Student: The target is cyanophycinase, with this sequence: MEAKAADILDDAAGIFFTGGDQLRISSQIGDTPIEKMVRRIHLRGGVVAGTSAGASVMSETMLVRGASQESHRIGDLHMAPGLGLIRDVIIDQHFAERGRIGRLLGAVAQNPRVLGIGIDEDTAIILEGESFRVHGSGAVYIVDGAGITHSNIAEASPERTLSIHDVRLHGLSAGDGYDLKQRTPLVAEETF

The starting binder is: DEAAARLIRELLRVIAERLARSSVIIFVNLSEEDEEPFAREAERLREQGYPLRVIDFDGRRRRR

Predicted structure:
């Protein structure tokens, strides 16, 4: 990317983010002209796509660190601001492969307004308007904390596992969708 | 592997069809070894004249 990257992006109808570390990506483009140009492309009706870390950075809040393959323990989660192309969502990656349900529950407990979305490998969601559809061979999991009645997330006890009640969970496979505004799953489309 | 290749082809088709037509955001998760082939194919769309930009935050700097 050259010194005039922002000028180049003005003419683009789409942008693809590839690879990287979420913190590194966020620090390189946060509050820069690149961030503003990406937002403009999105608002003009363009294409924004990202792989793995690039997908996470597009949400308002990113999961940067948290233990995988175990129950979430209070205090074991680090989050940072993302680009905010999609609001009220946290996206987690390699979800089944690295056993990340625990940390996603922790993220939702910390901010129950935010919807947790875990994406398996070889899987994508394509968001159009206020809904998306699932593509690929893995699953997508939705963690909705709007109905949480209890959690211990605010306790100063970093060795305790998370207690969280009344989380709504959806498992979605290819063809299934989800309406982000209504927060409801959508019936699978009959396409291949 | 074959499942990843199939997904990559599907996503590239969607990208090519939607450029300058409608707003779409694509969140894709691939293994590390499949990310570079996807990025290369996206760059080939740009080289063919599609108004797409590819921003690579990672791999090129490590190969110094």
């Amino acid at each position: 990317m050259e010194a005039k990257a922002a000028d180049i992006l003005d003419d683009a109808a789409g942008i693809f983010f590839t690879g990287g570390d979420q913190l590194r990506i966020s620090s390189q483009i946060g509050d820069t002209p690149i961030e503003k140009m990406v937002r403009r492309i999105h608002l003009r009706g363009g294409v924004v796509a990202g792989t793995s870390a690039g997908a996470s950075v597009m949400s308002e809040t990113m999961l940067v660190r948290g233990a995988s393959q175990e129950s979430h323990r209070i205090g074991d989660l680090h989050m940072a601001p993302g680009l905010g192309l999609i609001r009220d969502v946290i996206i987690d990656q390699h979800f089944a492969e690295r056993g990340r349900i625990g940390r996603l529950l922790g993220a939702v407990a910390q901010n129950p307004r935010v919807l947790g979305i875990g994406i398996d490998e070889d899987t994508a969601i394509i968001l159009e308007g206020e809904s998306f559809r699932v593509h690929g061979s893995g699953a997508v999991y939705i963690v909705d904390g709007a109905g949480i009645t209890h959690s211990n997330i605010a306790e100063a006890s970093p060795e305790r596992t998370l207690s969280i009640h009344d989380v709504r969970l959806h498992g979605l496979s290819a063809g299934d969708g989800y309406d982000l505004k209504q927060r409801t799953p959508l019936v699978a489309e009959e396409t291949f | 592997d074959e499942a990843a290749a199939r997904l990559i082809r599907e996503l590239l088709r969607v990208i090519a069809e939607r450029l300058a037509r409608s707003s779409v955001i694509i969140f894709v998760n691939l293994s590390e070894e499949d990310e570079e082939p996807f990025a290369r194919e996206a760059e080939r769309l740009r080289e063919q004249g599609y108004p797409l930009r590819v921003i690579d935050f990672d791999g090129r700097r490590r190969r110094r």

Tutor: Every structure and effect described here is computed, with outcomes resting on a model's assessment of the interface rather than on measurement.

Student: What happens when the binder takes V28S, E35T and R53H together?

Tutor: That candidate is predicted to diminish binding. In the binder's first strand, Val28 lies against target Thr51 and Ala124. Serine adds hydrogen bonds to Gly50 and Thr51 but loses Ala124. In the second helix, Thr35 gives up glutamate's hydrogen bond to target Ser52 and touches Thr18, while His53 in the second strand reaches target Ile8, Leu9 and Ala12. The new contacts may not repay the lost ones, but no single change can be blamed.

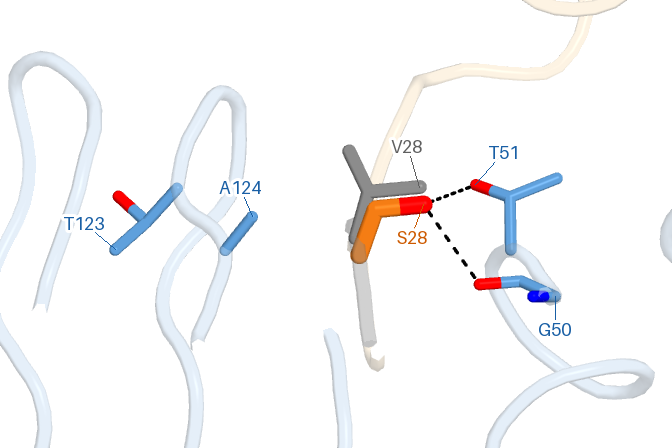
V28S beside target Gly50, Thr51, Thr123 and Ala124, with the old side chain gray, the new one orange and target residues blue. Only one of the repeated predictions is pictured each time, with dashes for its possible hydrogen bonds; the text counts only contacts that most of the models share.

Student: And F27P, in the first strand?

Tutor: Predicted binding is essentially unchanged. Binder Phe27 fits among target Ala55, Met58, Ile86, Ile91 and Ile125. Proline keeps all but Ile86, which binder Ile25 now touches, and the backbone hydrogen bond to target Ile125 survives. This greasy pocket apparently does not require an aromatic ring. The starting design remains the running best.

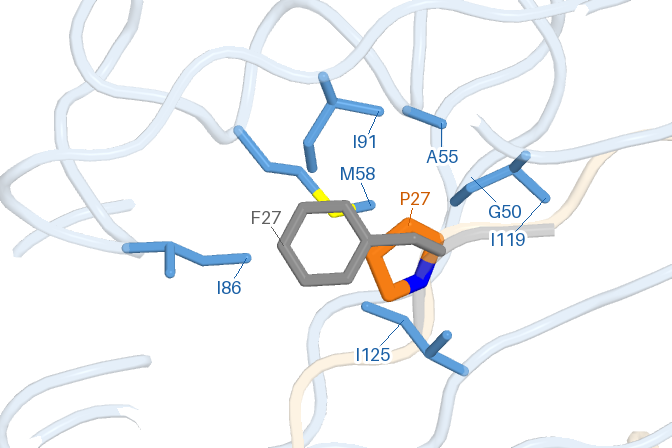
F27P among target Ala55, Met58, Ile86, Ile91 and Ile125.

Student: What about F57Y?

Tutor: It is predicted to be damaging. Binder Phe57, in the loop after the second strand, rests against target Phe17, Ile25 and Ile29. Tyrosine retains those contacts and adds a backbone hydrogen bond to Thr18, so the contacts do not explain the decline. Possibly a hydroxyl is costly in such nonpolar surroundings.

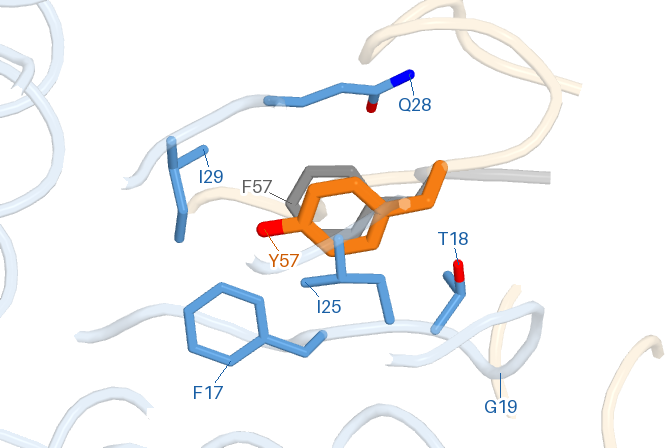
F57Y near target Phe17, Thr18, Ile25 and Ile29.

Student: How does the combination of R18L, I25V, F27I and F38Y fare?

Tutor: Predicted binding is greatly reduced, and the binder can no longer be placed reliably. Leucine cannot make the salt bridge from Arg18, in the first helix, to target Glu128. Valine shortens binder Ile25, which meets target His42, Met58 and Leu127, and isoleucine brings a branched shape to position 27's pocket. Tyrosine adds a hydroxyl to the second helix's Phe38, beside target Phe16 and Thr51. Any of these could contribute.

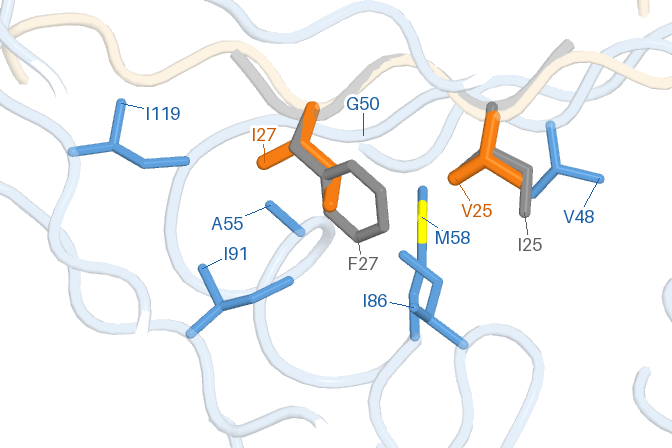
F27I and I25V near target Val48, Ala55, Met58, Ile86 and Ile91.

Student: What does R63G do, near the binder's C-terminus?

Tutor: It is predicted to boost binding, and this candidate becomes the running best. Neither arginine nor glycine makes a lasting contact with the target, so the contacts offer no explanation. An indirect effect of the tail's lower charge or greater flexibility is conceivable.

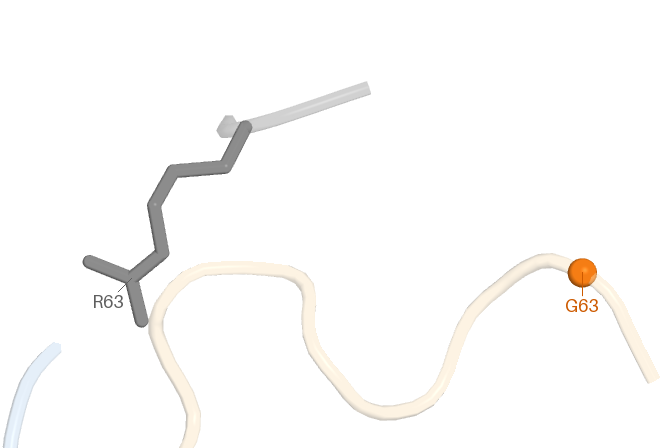
R63G, with the old binder overlaid on the new pose and no target residue close enough to draw.

Student: With Gly63 in place, what about I55S?

Tutor: Predicted binding is reduced. Binder Ile55, in the second strand, nestles against target Ile15 and Phe17. Serine preserves the backbone hydrogen bonds to Phe16 and Thr18 but loses that hydrophobic contact, and the neighboring binder residues 56 and 57 lose contacts with Thr18. Strand pairing seems to need nonpolar bulk here as well.

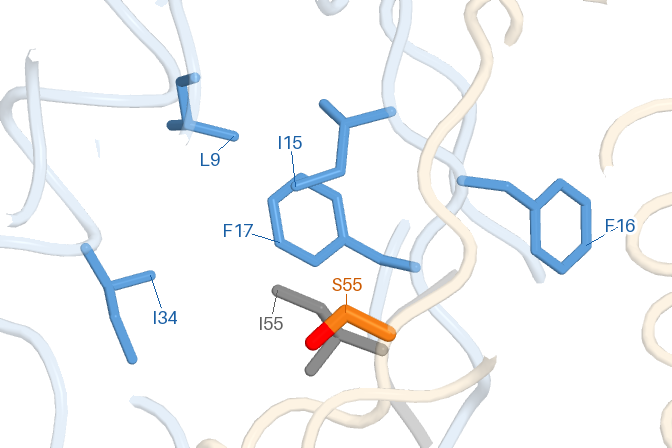
I55S beside target Leu9, Ile15, Phe16 and Phe17.

Student: And D56N, in the adjoining loop?

Tutor: This change is predicted to diminish binding. Aspartate and asparagine both touch target Thr18. Elsewhere, binder Val24 loses target Ile126, while binder Ser22 and Ser23 gain hydrogen bonds. The negative charge may matter, but the local contacts show no clear cause.

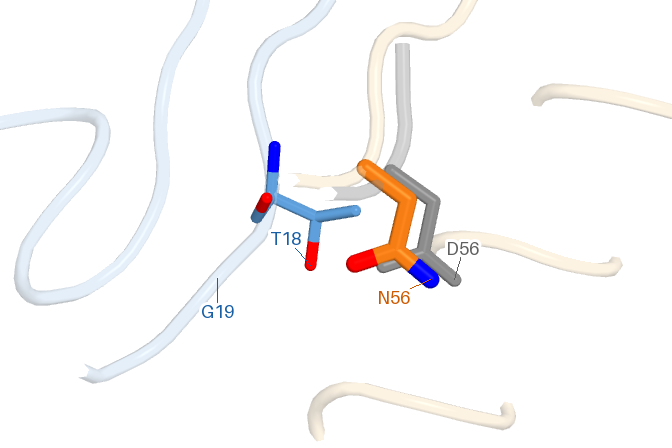
D56N next to target Thr18 and Gly19.

Student: Suppose the binder takes L7M, L30K and I55L?

Tutor: Together they are predicted to be severely damaging, leaving no dependable bound arrangement. Leu7, in the first helix, sits against the target around Asp122, Thr123 and His135, and methionine is longer and more flexible. Loop residue Leu30 only grazes target Ser52, His94, Glu121 and Asp122, and lysine puts a charge there. Leu55 alters the branching beside target Ile15 and Phe17. Their separate effects are unknown.

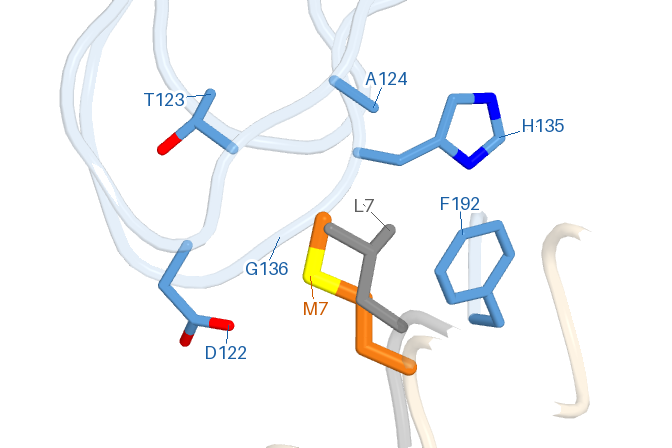
L7M near target Asp122, Thr123, Ala124, His135 and Gly136.

Student: What comes of I25D?

Tutor: Predicted binding is reduced. Binder Ile25 contacts target His42, Met58, Leu85 and Leu127. Aspartate forms a hydrogen bond with His42 but loses Leu85, and binder Asn29 loses its hydrogen bond to target His94. In this background, the new bond may not offset placing a charge among hydrophobic residues.

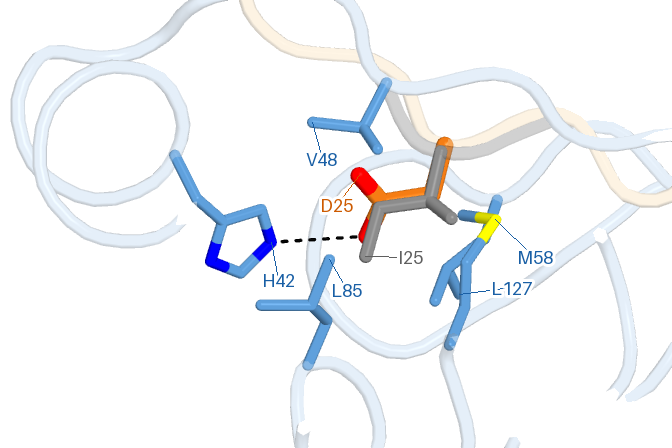
I25D among target His42, Met58, Leu85 and Leu127.

Student: How about S22A, N29T and R53A?

Tutor: This candidate is predicted to be advantageous and becomes the running best. Binder loop position 22 only brushes target Gly45 through Val47 with either side chain. Thr29, at the end of the first strand, keeps asparagine's place against target Gln93, His94 and Ile119 through Glu121, though hydrogen bonds to Ser52, His94 and Asp120 disappear. Ala53 loses target Ile8 but still pairs with the backbone of Gly14 and Phe16.

Lost contacts do not explain a gain. Threonine's preference for strands might help, but none of these changes is isolated.

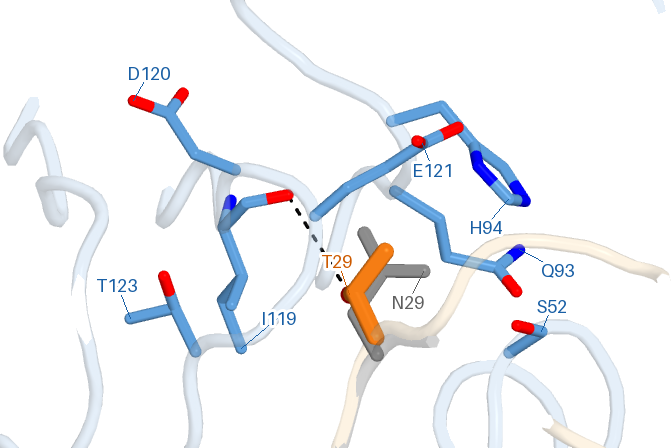
N29T near target Ser52, Gln93, His94, Ile119, Asp120 and Glu121.

Student: On that design, what do A20E, I26T and E35K do?

Tutor: They are predicted to diminish binding sharply. Binder Ile26, in the first strand, touches target Ala49 and Ile126. Threonine keeps the backbone pairing but loses Ile126. Glu20, in a binder loop, contacts target Ala13 more fully than alanine does, and Lys35 retains the hydrogen bond to target Ser52 despite its reversed charge. Lost hydrophobic contact is a plausible cause, although both charge changes could also matter.

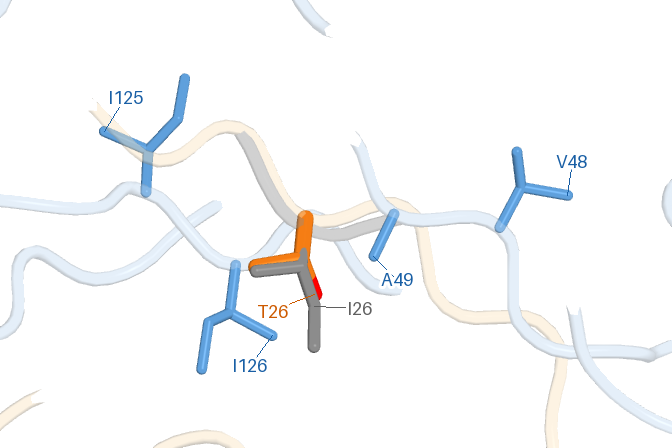
I26T beside target Val48, Ala49, Ile125 and Ile126.

Student: And A22I, T29Q and F57N?

Tutor: Predicted binding is greatly reduced. Binder Ile22 gains a backbone hydrogen bond to target Gly45, and the longer Gln29 forms hydrogen bonds with target Ser52 and His94. Binder Asn57, however, abandons target Phe17, Ile25 and Ile29 for Gly20 and Asp21. Uncovering that nonpolar patch may outweigh the added bonds, though the changes cannot be separated.

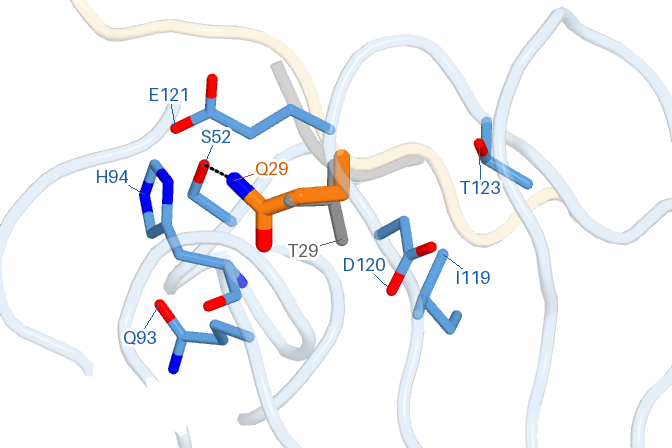
T29Q near target Ser52, Gln93, His94, Ile119 and Glu121.

Student: What about V24L, I25D, F27P and F38M together?

Tutor: Predicted binding is improved, and this candidate is carried forward as the running best. Binder Leu24 keeps valine's contacts with target Val47, Ile126 and Glu128, and Met38 keeps phenylalanine's with Phe16 and Thr51. Asp25 hydrogen-bonds to target His42 and trades Met58 and Leu85 for Ile86, which Pro27 leaves while reaching Ile119.

Alone, on earlier designs, I25D is predicted to be damaging and F27P tolerated. A smaller residue at 27 may let aspartate settle differently, or the other changes may compensate for it. The credit belongs to the set.

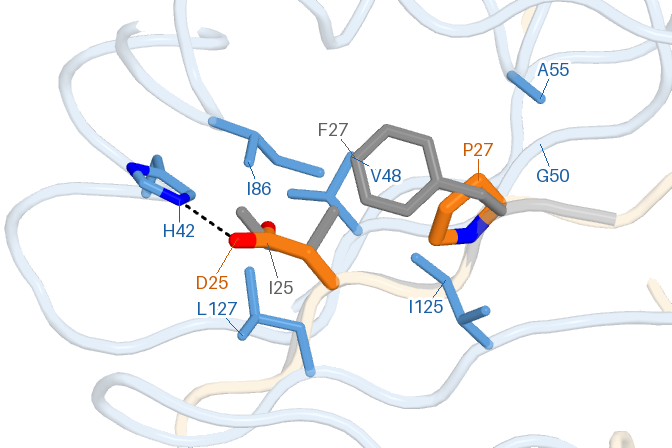
F27P and I25D near target His42, Ala55, Ile86, Ile125 and Leu127.

Student: What happens with T29Y?

Tutor: It is predicted to be highly damaging, with no trustworthy placement of the binder. Its Thr29 tucks against target Gln93, His94 and Ile119 through Glu121, while pairing with the backbone of Asp122 and Thr123. A tyrosine ring is probably too large for a site that accommodates asparagine or threonine.

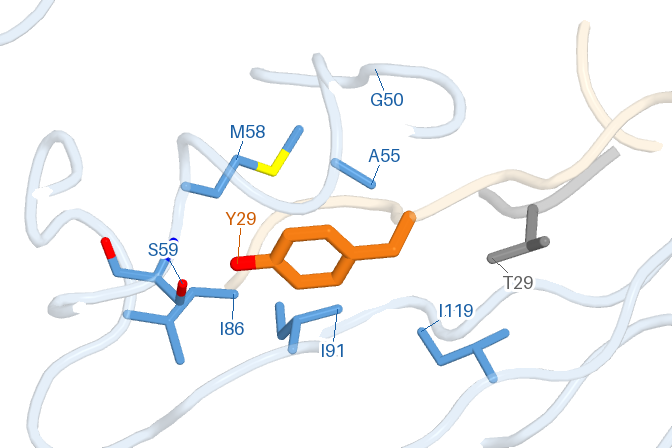
T29Y overlaid on the earlier design's pose, near target Ala55, Met58, Ile91 and Ile119.

Student: And L24M, I26M and E35H?

Tutor: That candidate is predicted to diminish binding greatly, and its position on the target becomes uncertain. Binder Leu24 and Ile26 flank target Ile126, also touching Val47 and Ala49 respectively. Flexible methionines may fit less well than these branched side chains, and His35 may not reproduce glutamate's hydrogen bond to target Ser52. Which change matters most is unresolved.

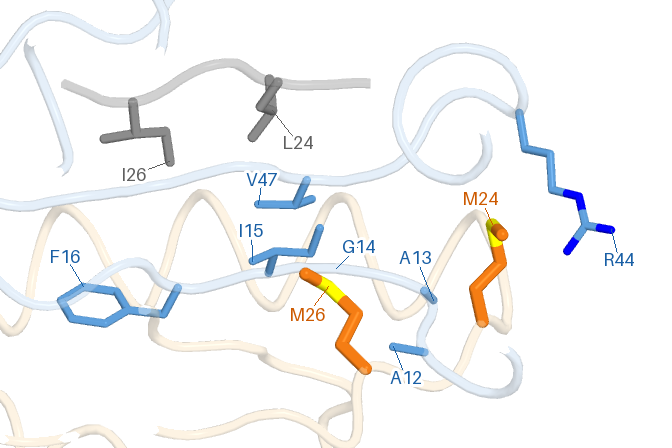
I26M and L24M overlaid on the earlier design's pose, near target Ala13, Ile15, Phe16 and Val47.

Student: What does L30Q do?

Tutor: Predicted binding is drastically reduced, and no reliable complex emerges. Binder Leu30 only skims target Thr51, Ser52, His94, Glu121 and Asp122, so its contacts hardly account for this. Leucine may support the binder's own fold just beyond the first strand, a role that polar glutamine, or the earlier lysine, might fill poorly.

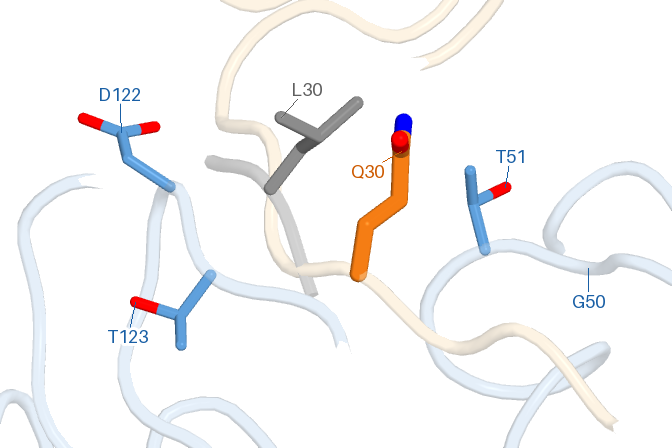
L30Q overlaid on the earlier design's pose, near target Gly50, Thr51, Asp122 and Thr123.

Student: Which design is best overall?

Tutor: The one carrying S22A, V24L, I25D, F27P, N29T, F38M, R53A and R63G. Its predicted binding is greatly improved over the start, with a confidently modelled interface.

Its sequence is: DEAAARLIRELLRVIAERLARASLDIPVTLSEEDEEPMAREAERLREQGYPLAVIDFDGRRRGR

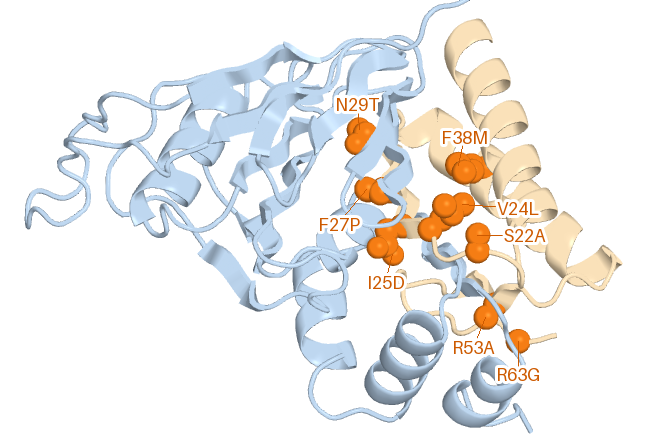
The whole final complex, with the target pale blue, the binder pale orange and side chains that differ from the start as orange spheres.

Student: So what does this target want from a binder?

Tutor: The predictions favor strands that pair with its backbone. Binder residues 24 to 29 run between target Gly46 through Ser52 and Asp122 through Leu127, while residues 51 to 55 follow target Ala13 through Thr18.

On that framework, they favor branched hydrophobic side chains at binder positions 24, 26 and 28, though the evidence comes from combined changes. Position 27 takes proline or phenylalanine, 29 a compact residue such as threonine, and 38 methionine or phenylalanine. Single changes support keeping Leu30, Ile55, Asp56 and Phe57, and favor glycine over arginine at 63. The first helix retains nonpolar contacts through Leu7, Leu11, Val14 and Ile15, plus Arg18's salt bridge to target Glu128.

The predictions argue against a bulky ring at 29, polar replacements at 30, 55 or 57, and aspartate at 25 without its accompanying changes. Extra hydrogen bonds are no guarantee of better predicted binding, especially when hydrophobic contact is lost.